# A minibinder for a bacterial antitoxin domain, step by step

The target is a bacterial antitoxin Xre/MbcA/ParS-like toxin-binding domain-containing protein.

Target sequence: MATPRSVGSSAGRAASARPDLRAHDSAIRAPFHAVARELTDLLGARLVAYIAKVSETRAVHEWGAQGRGPKDASVAPRLRLALQVASLIAQRDSPDVAQAWFQGLNPQLGDRSPARLLREGDLAEVGPEIVAAARAFVIGG

Starting binder sequence: MSLEELAEEAVRRLEKYFDPEDILLHSRPPPGPGSRRQFIFIVKASERISSPEGRERLLREVRALREEFAELGASSYVFVML

A model of the two together, with the target as the first chain:
Amino acid sequence: MATPRSVGSSAGRAASARPDLRAHDSAIRAPFHAVARELTDLLGARLVAYIAKVSETRAVHEWGAQGRGPKDASVAPRLRLALQVASLIAQRDSPDVAQAWFQGLNPQLGDRSPARLLREGDLAEVGPEIVAAARAFVIGG
Amino acid sequence: MSLEELAEEAVRRLEKYFDPEDILLHSRPPPGPGSRRQFIFIVKASERISSPEGRERLLREVRALREEFAELGASSYVFVML
Repeated sequence: MATPRSVGSSAGRAASARPDLRAHDSAIRAPFHAVARELTDLLGARLVAYIAKVSETRAVHEWGAQGRGPKDASVAPRLRLALQVASLIAQRDSPDVAQAWFQGLNPQLGDRSPARLLREGDLAEVGPEIVAAARAFVIGG
Repeated sequence: MSLEELAEEAVRRLEKYFDPEDILLHSRPPPGPGSRRQFIFIVKASERISSPEGRERLLREVRALREEFAELGASSYVFVML
């Protein structure tokens, strides 16, 4: 998830906007508790807990309520990527479609689920693939 | 065979793995020029796919359906919900 150059999103002409760039910017800038809360609103606490590798949804709710944060430092970047992707899909379709997309066999990911890749994969390697698969899904490819 | 006929057939084939009331078909037009029409089957997990053998059979069906939709110029997805 290297920050793309945002110069291309500065609509030289008015009206040009890239939803994927806006979703990316929002996920990067928000404080973690807001990320956890918004992601939970979009995907539900059980799916967020699964992606974060925690056994109980109570932990997810505590993160969103500014309680105790996650012990594992890898949780925050994983959930930020998940929020970027979930927001992009939900803007095009709905939270229900985003939830299904995260759990489903994805042809752009070799029939692997995005949620499992986020949970188990090296984010530096799987993150760009997941973002590309989400863009393909949203754009209709 | 038309995309609509294939979508109806796909629902019937998925009923081997899921209860009919748990299969939701969502199709949407191409979001822009050069894009493909998409068929999204959202299904609720069932006991029939709880075993490795059941999951393998479903995966083969999903791949077959994906190829058939692609031959008619469309993308397809089967998403399993808990």

All structures and changes in binding described here are computed, and none has been checked by experiment.

## The third strand and the nearby loop

Step 1 makes p.Arg36His and p.Tyr77Ile in the starting binder, our first incumbent (the best design so far). Loop residue Arg36 shares a backbone hydrogen bond with target Gly140, while Tyr77, on the third strand, rests against target Pro107 and Phe137.

The pair is predicted to be strongly deleterious. No reliable complex emerges, so the new contacts are unknown. Isoleucine may poorly replace a flat ring lying against proline and phenylalanine, but either mutation could be responsible.

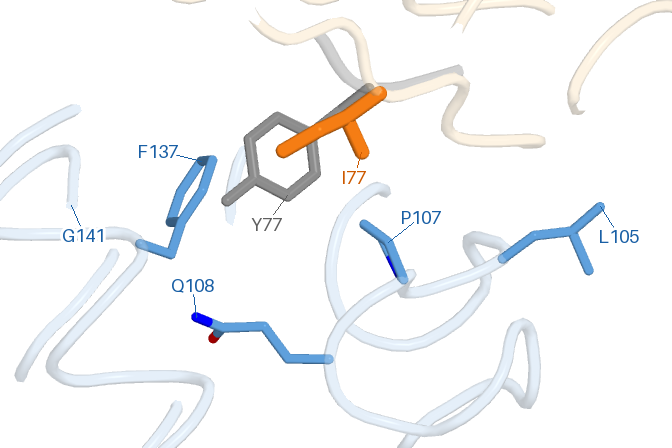
The p.Tyr77Ile site, with the old side chain in gray, the new one in orange and target residues, including Pro107 and Phe137, in blue. Each close-up shows one of several predicted models, with close polar atoms joined by dashes; only those that persist from model to model count as bonds in the text.

Step 2 combines p.Pro31Ala and p.Phe79Trp. The binder's Pro31 lies in the loop against target Ile139 and Gly140, and its third-strand Phe79 nestles among target Ala100, Trp101, Gly104 and Phe137.

This variant is predicted to bind more weakly, and its position on the target is uncertain. Alanine and glycine leave room for a ring to approach the target backbone, though perhaps too little for tryptophan.

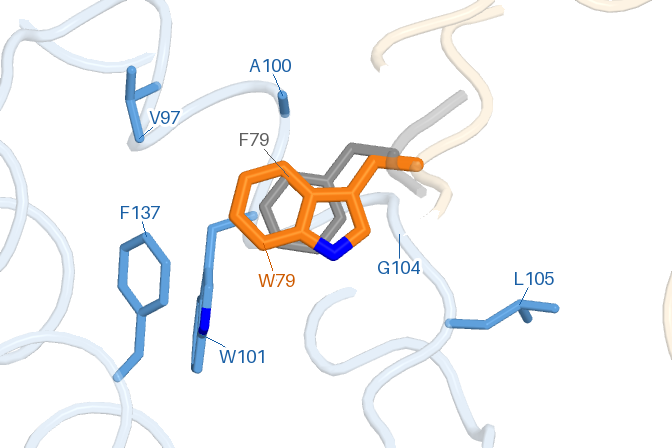
The p.Phe79Trp mutation beside target Ala100, Trp101, Gly104 and Phe137.

Step 3 pairs p.Arg36His with p.Phe79Ile, changing the residue bonded to target Gly140 and the ring beside target Trp101 and Phe137.

A weaker binder is expected, with no dependable arrangement to inspect. Isoleucine is hydrophobic but branched and shorter than phenylalanine, so shape may matter here, although His36 could also contribute.

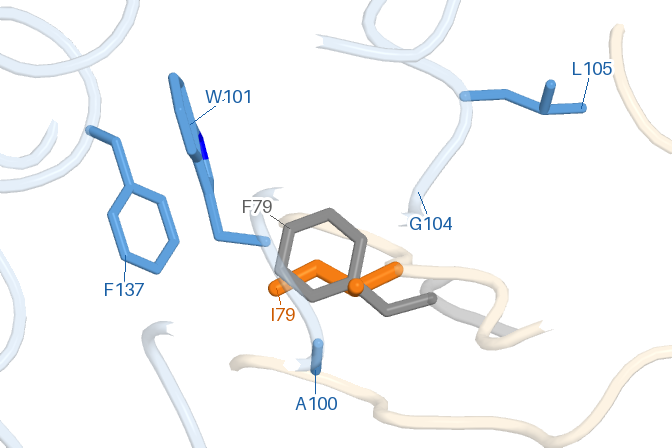
The p.Phe79Ile mutation with target Ala100, Trp101 and Phe137.

Step 4 introduces p.Phe79Met and p.Met81Thr on the third strand. Both original side chains touch target Ala100, and binder Met81 also reaches target Gln99.

The combination is predicted to be deleterious, and its contacts cannot be assigned. Flexible methionine may fill the ring's space less well, but this comparison does not separate the mutations.

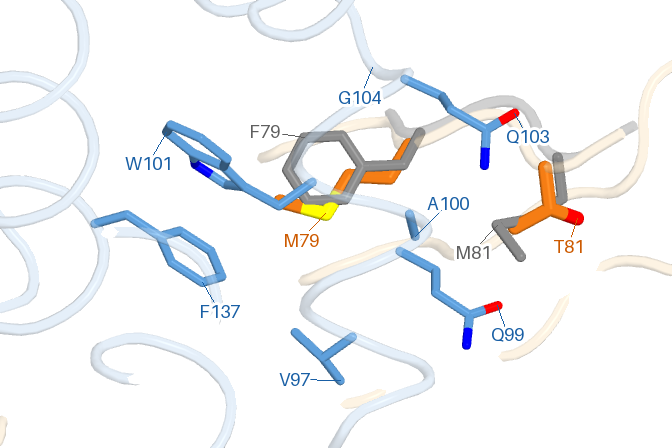
The p.Phe79Met and p.Met81Thr mutations near target Gln99, Ala100, Gln103 and Phe137.

Step 5 tries p.Arg36Val and p.Arg63Lys. Binder Arg36 bonds to target Gly140 through its backbone, and Arg63, on the binder's second helix, forms a salt bridge with target Asp111.

The result is predicted to be about neutral, so the incumbent stays. Val36 only grazes target Gly140 and Gly141, and Lys63 scarcely reaches target Asp111. Meanwhile, binder Tyr77 gains a hydrogen bond to the backbone of target Gly141, which may offset the losses. Arg36 thus seems replaceable, which shifts suspicion toward the aromatic mutations in steps 1 and 3 without clearing histidine.

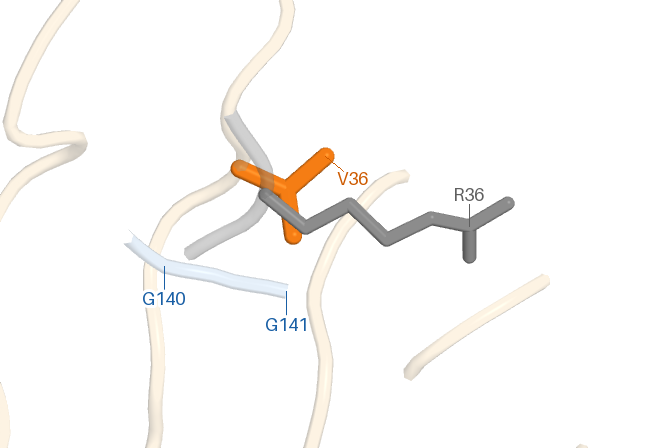
The p.Arg36Val mutation next to target Gly140 and Gly141.

Step 6 joins p.Pro31Ala to p.Tyr77Asn. The original proline contacts target Ile139 and Gly140, and the tyrosine covers target Pro107 and Phe137.

Binding is predicted to weaken, and the complex is too uncertain to read. Small, polar asparagine shares with the earlier isoleucine the lack of a ring, a plausible common cause. Losing proline could also loosen the loop.

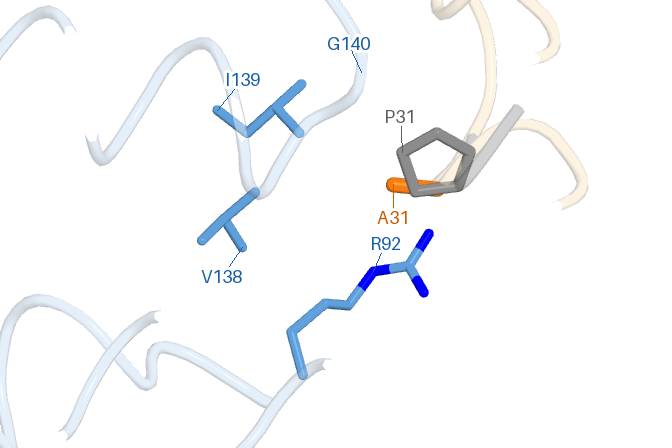
The p.Pro31Ala mutation near target Ile139 and Gly140.

Step 7 makes p.Arg66Tyr and p.Phe79Trp. From the binder's second helix, Arg66 leans on target Pro107 and forms a salt bridge with target Asp111, while binder Phe79 sits by target Trp101.

The variant is expected to be a much weaker binder and has no trustworthy bound structure. Tyrosine cannot preserve the charge pairing, which may compound any crowding from tryptophan.

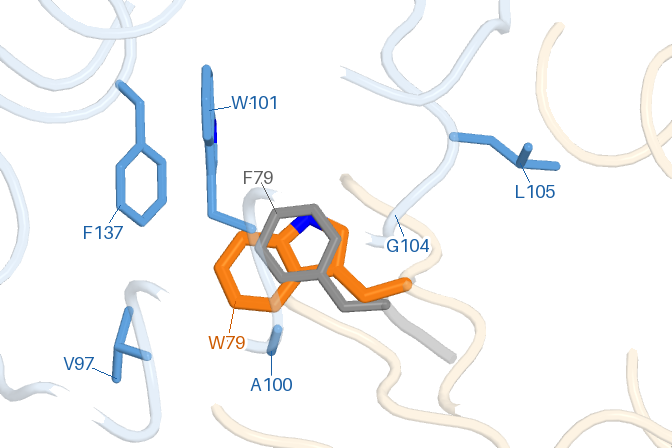
The p.Phe79Trp mutation among target Val97, Ala100, Trp101 and Phe137.

Step 8 combines p.His26Met and p.Phe79Val. His26, on the binder's first strand, only brushes target Asp93, whereas binder Phe79 lies snugly against target Ala100, Trp101, Gly104 and Phe137.

A large loss of binding is predicted, again without a credible complex. Valine is probably too short to span that surface, though the share due to Met26 is unknown. The starting design remains the incumbent.

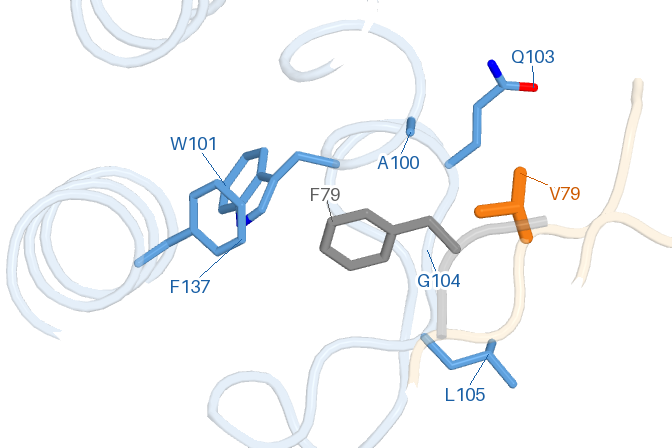
The p.Phe79Val mutation facing target Ala100, Trp101, Gly104 and Phe137.

## The loop and the binder's C-terminal end

Step 9 brings together p.Pro31Ile and p.Met81Thr. The loop proline touches target Ile139 and Gly140, and the strand methionine touches target Gln99 and Ala100.

This design is predicted to bind much more tightly, and it becomes the incumbent with both mutations. Ile31 rests on target Ile139, Thr81 contacts target Ala100 and Gln103, and the backbone of binder Pro29 gains a hydrogen bond to target Arg92. Isoleucine may provide a good hydrophobic partner while letting the loop resettle, and compact threonine may suit its partly polar surroundings. Neither can be credited alone, but Thr81 also appears in step 4, making Met79 the likelier culprit there.

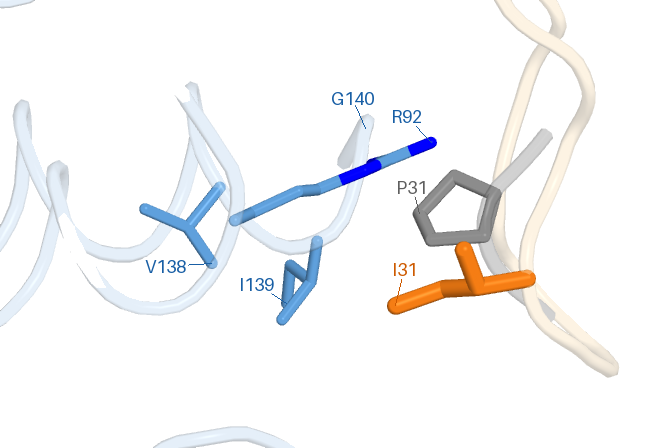
The p.Pro31Ile mutation with target Arg92, Ile139 and Gly140.

Step 10 adds p.Val11Arg and p.Leu82Glu. Val11, in the binder's first helix, has no lasting target contact, and its terminal Leu82 makes a backbone hydrogen bond to target Gln103.

The pair is predicted to be beneficial, and both mutations pass into the new incumbent. Arg11 still makes no stable contact, Glu82 keeps the backbone bond, and binder His26 gains a hydrogen bond to target Asp93. Contacts at the mutated sites do not explain the gain. Charged side chains may simply suit these positions if they face solvent.

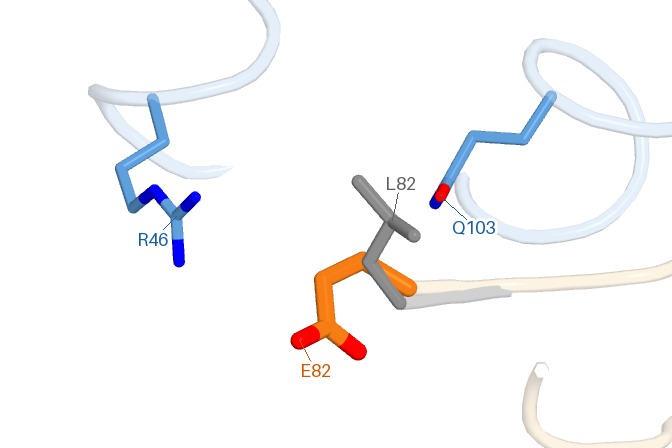
The p.Leu82Glu mutation with target Arg46 and Gln103.

Step 11 tests p.Pro29Gln and p.Ile42Tyr. The backbone of binder Pro29 bonds to target Arg92, and Ile42, on the binder's second strand, sits against target Ala100.

The prediction is for weaker binding than the incumbent's. Gln29 has no persistent contact, while Tyr42 still meets target Ala100. Binder Val78 gains a backbone hydrogen bond with target Leu105, but binder His26 loses its bond to target Asp93, and binder Thr81 and Glu82 lose their hold on target Gln103. The bulkier tyrosine may shift the sheet, or the loop may need proline's rigidity.

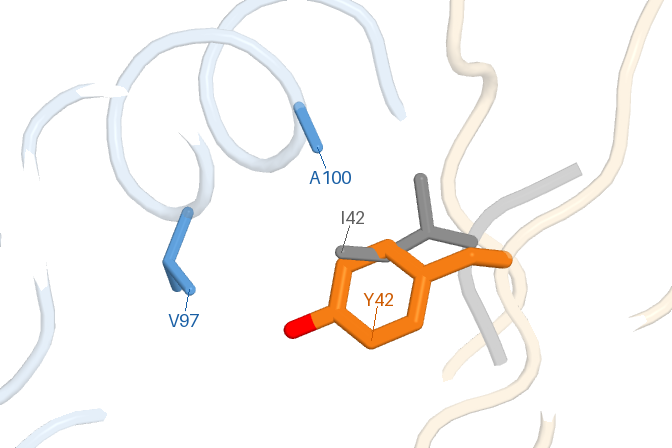
The p.Ile42Tyr mutation beside target Val97 and Ala100.

Step 12 places p.Ser76Phe and p.Val80Pro in the third strand. The serine has no consistent target contact, and the valine just skims target Gln103 and Gly104.

These mutations are together predicted to be deleterious. Phe76 finds no steady partner. Pro80 now presses on target Gln103 and Gly104, yet Gln103 loses its packing with binder Thr81 and its bond to binder Glu82. Proline restricts the backbone and lacks an amide hydrogen, so it may distort the end of the strand.

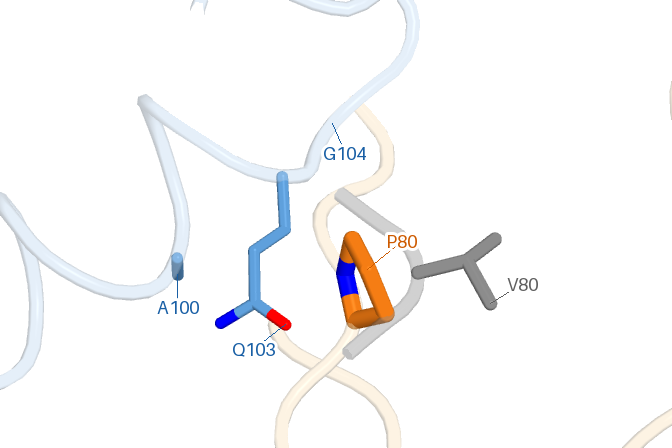
The p.Val80Pro mutation near target Ala100, Gln103 and Gly104.

## The outer scaffold, the salt bridges and the sheet face

Step 13 makes p.Tyr17Phe in the first helix and p.Ser50Ala in a loop. Neither original residue is in sustained contact with the target.

The effect is predicted to be essentially neutral, and the incumbent is kept. Each mutation removes a hydroxyl group without creating a contact, so the interface probably changes little.

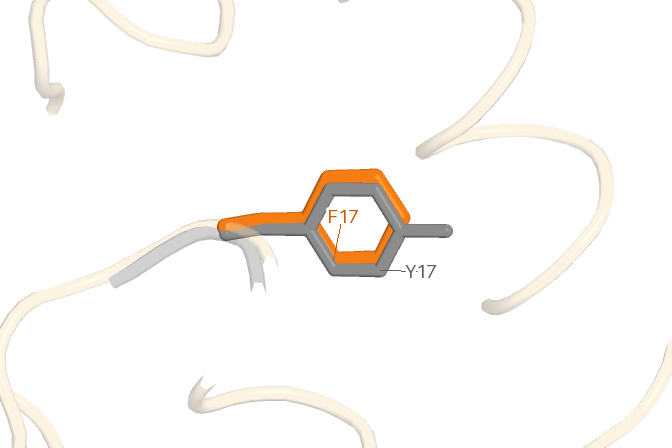
The p.Tyr17Phe mutation, with no target residue close enough to draw.

Step 14 combines p.Arg66Ala and p.Thr81Asp. Binder Arg66 engages target Pro107 and Asp111, while binder Thr81 fits against target Ala100 and Gln103.

A much weaker binder is expected. Ala66 loses the packing and the salt bridge, and Asp81 hardly meets target Gln103. Binder Tyr77 also leaves target Pro107, and binder Glu82 loses its backbone bond. New packing of binder Arg28 on target Asp93 and binder Ile42 on target Val97 apparently cannot compensate. Removing the arginine may release one side of the interface, and a charge beside target Ala100 may be costly too.

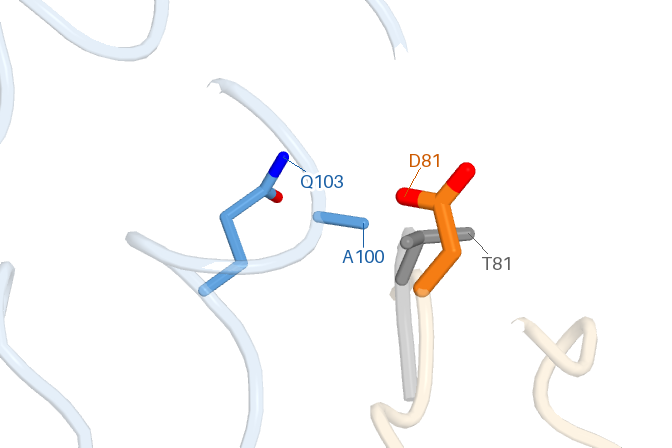
The p.Thr81Asp mutation with target Ala100 and Gln103.

Step 15 introduces p.Arg28Asp and p.Phe79Asp. Arg28, on the binder's first strand, forms a salt bridge with target Asp93 and a hydrogen bond to the backbone of target Phe137. It also lies against that phenylalanine and, despite their like charges, target Arg92. Binder Phe79 occupies the patch around target Trp101.

The variant is predicted to bind far more weakly and cannot be placed reliably. Asp28 would probably repel target Asp93, while Asp79 would bury a charge on a nonpolar surface. Either might be enough.

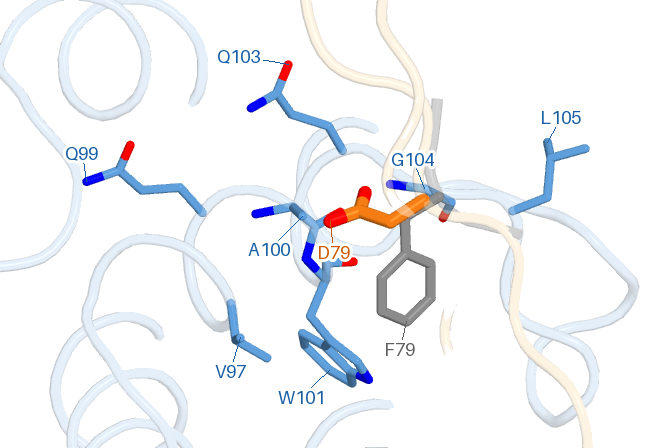
The p.Phe79Asp variant laid onto the incumbent's pose, near target Ala100, Trp101 and Gly104.

Step 16 pairs p.Ile31Met with p.Tyr77Leu. The isoleucine contacts target Ile139, and the tyrosine contacts target Pro107 and Phe137.

The change is predicted to be severely deleterious, leaving no convincing complex. Leucine, like isoleucine and asparagine before it, may lack the broad face needed at position 77, though a more flexible residue at 31 could contribute.

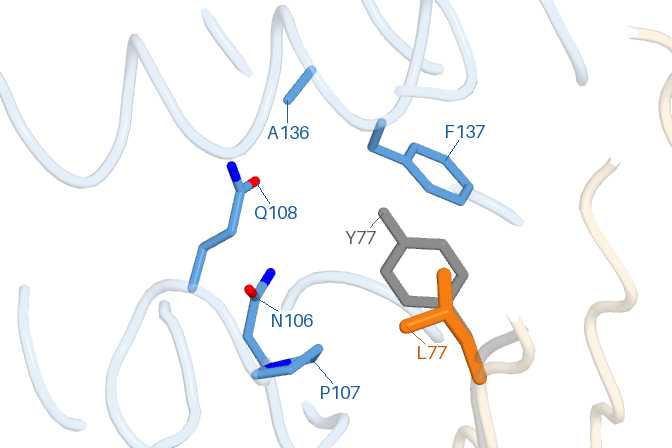
The p.Tyr77Leu mutation beside target Pro107 and Phe137.

## The whole interface

The best design is the incumbent from step 10, carrying p.Val11Arg, p.Pro31Ile, p.Met81Thr and p.Leu82Glu. It is predicted to bind much more tightly than the starting design, and its interface is modelled with confidence.

Final binder sequence: MSLEELAEEARRRLEKYFDPEDILLHSRPPIGPGSRRQFIFIVKASERISSPEGRERLLREVRALREEFAELGASSYVFVTE

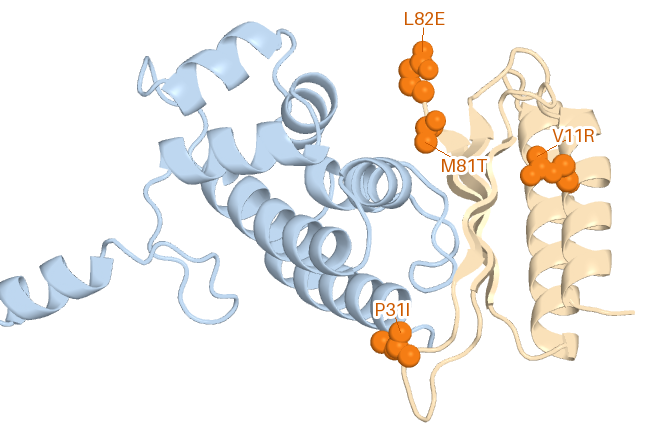
The final complex, with the target in pale blue, the binder in pale orange and the side chains that differ from the start as orange spheres.

The predictions favor an aromatic center, with binder Phe79 against target Ala100, Trp101, Gly104 and Phe137, and binder Tyr77 against target Pro107 and Phe137. The binder's Ile40 and Ile42 extend this nonpolar face. Every replacement of either ring comes with weaker predicted binding, although always alongside another mutation.

Around that center, the favored binder pairs Arg28 with target Asp93 and Arg66 with target Asp111, while its Arg36 and Arg63 appear more tolerant of change. It sets hydrophobic Ile31 against target Ile139 and small, uncharged Thr81 against target Ala100 and Gln103. Hydrogen bonds from its His26 and the backbones of its Pro29 and Glu82 complete the rim.

The predictions argue against resizing or removing the central rings, placing aspartate at binder positions 28, 79 or 81, shortening Arg66, adding bulk at 42 while removing Pro29, and putting proline in the third strand.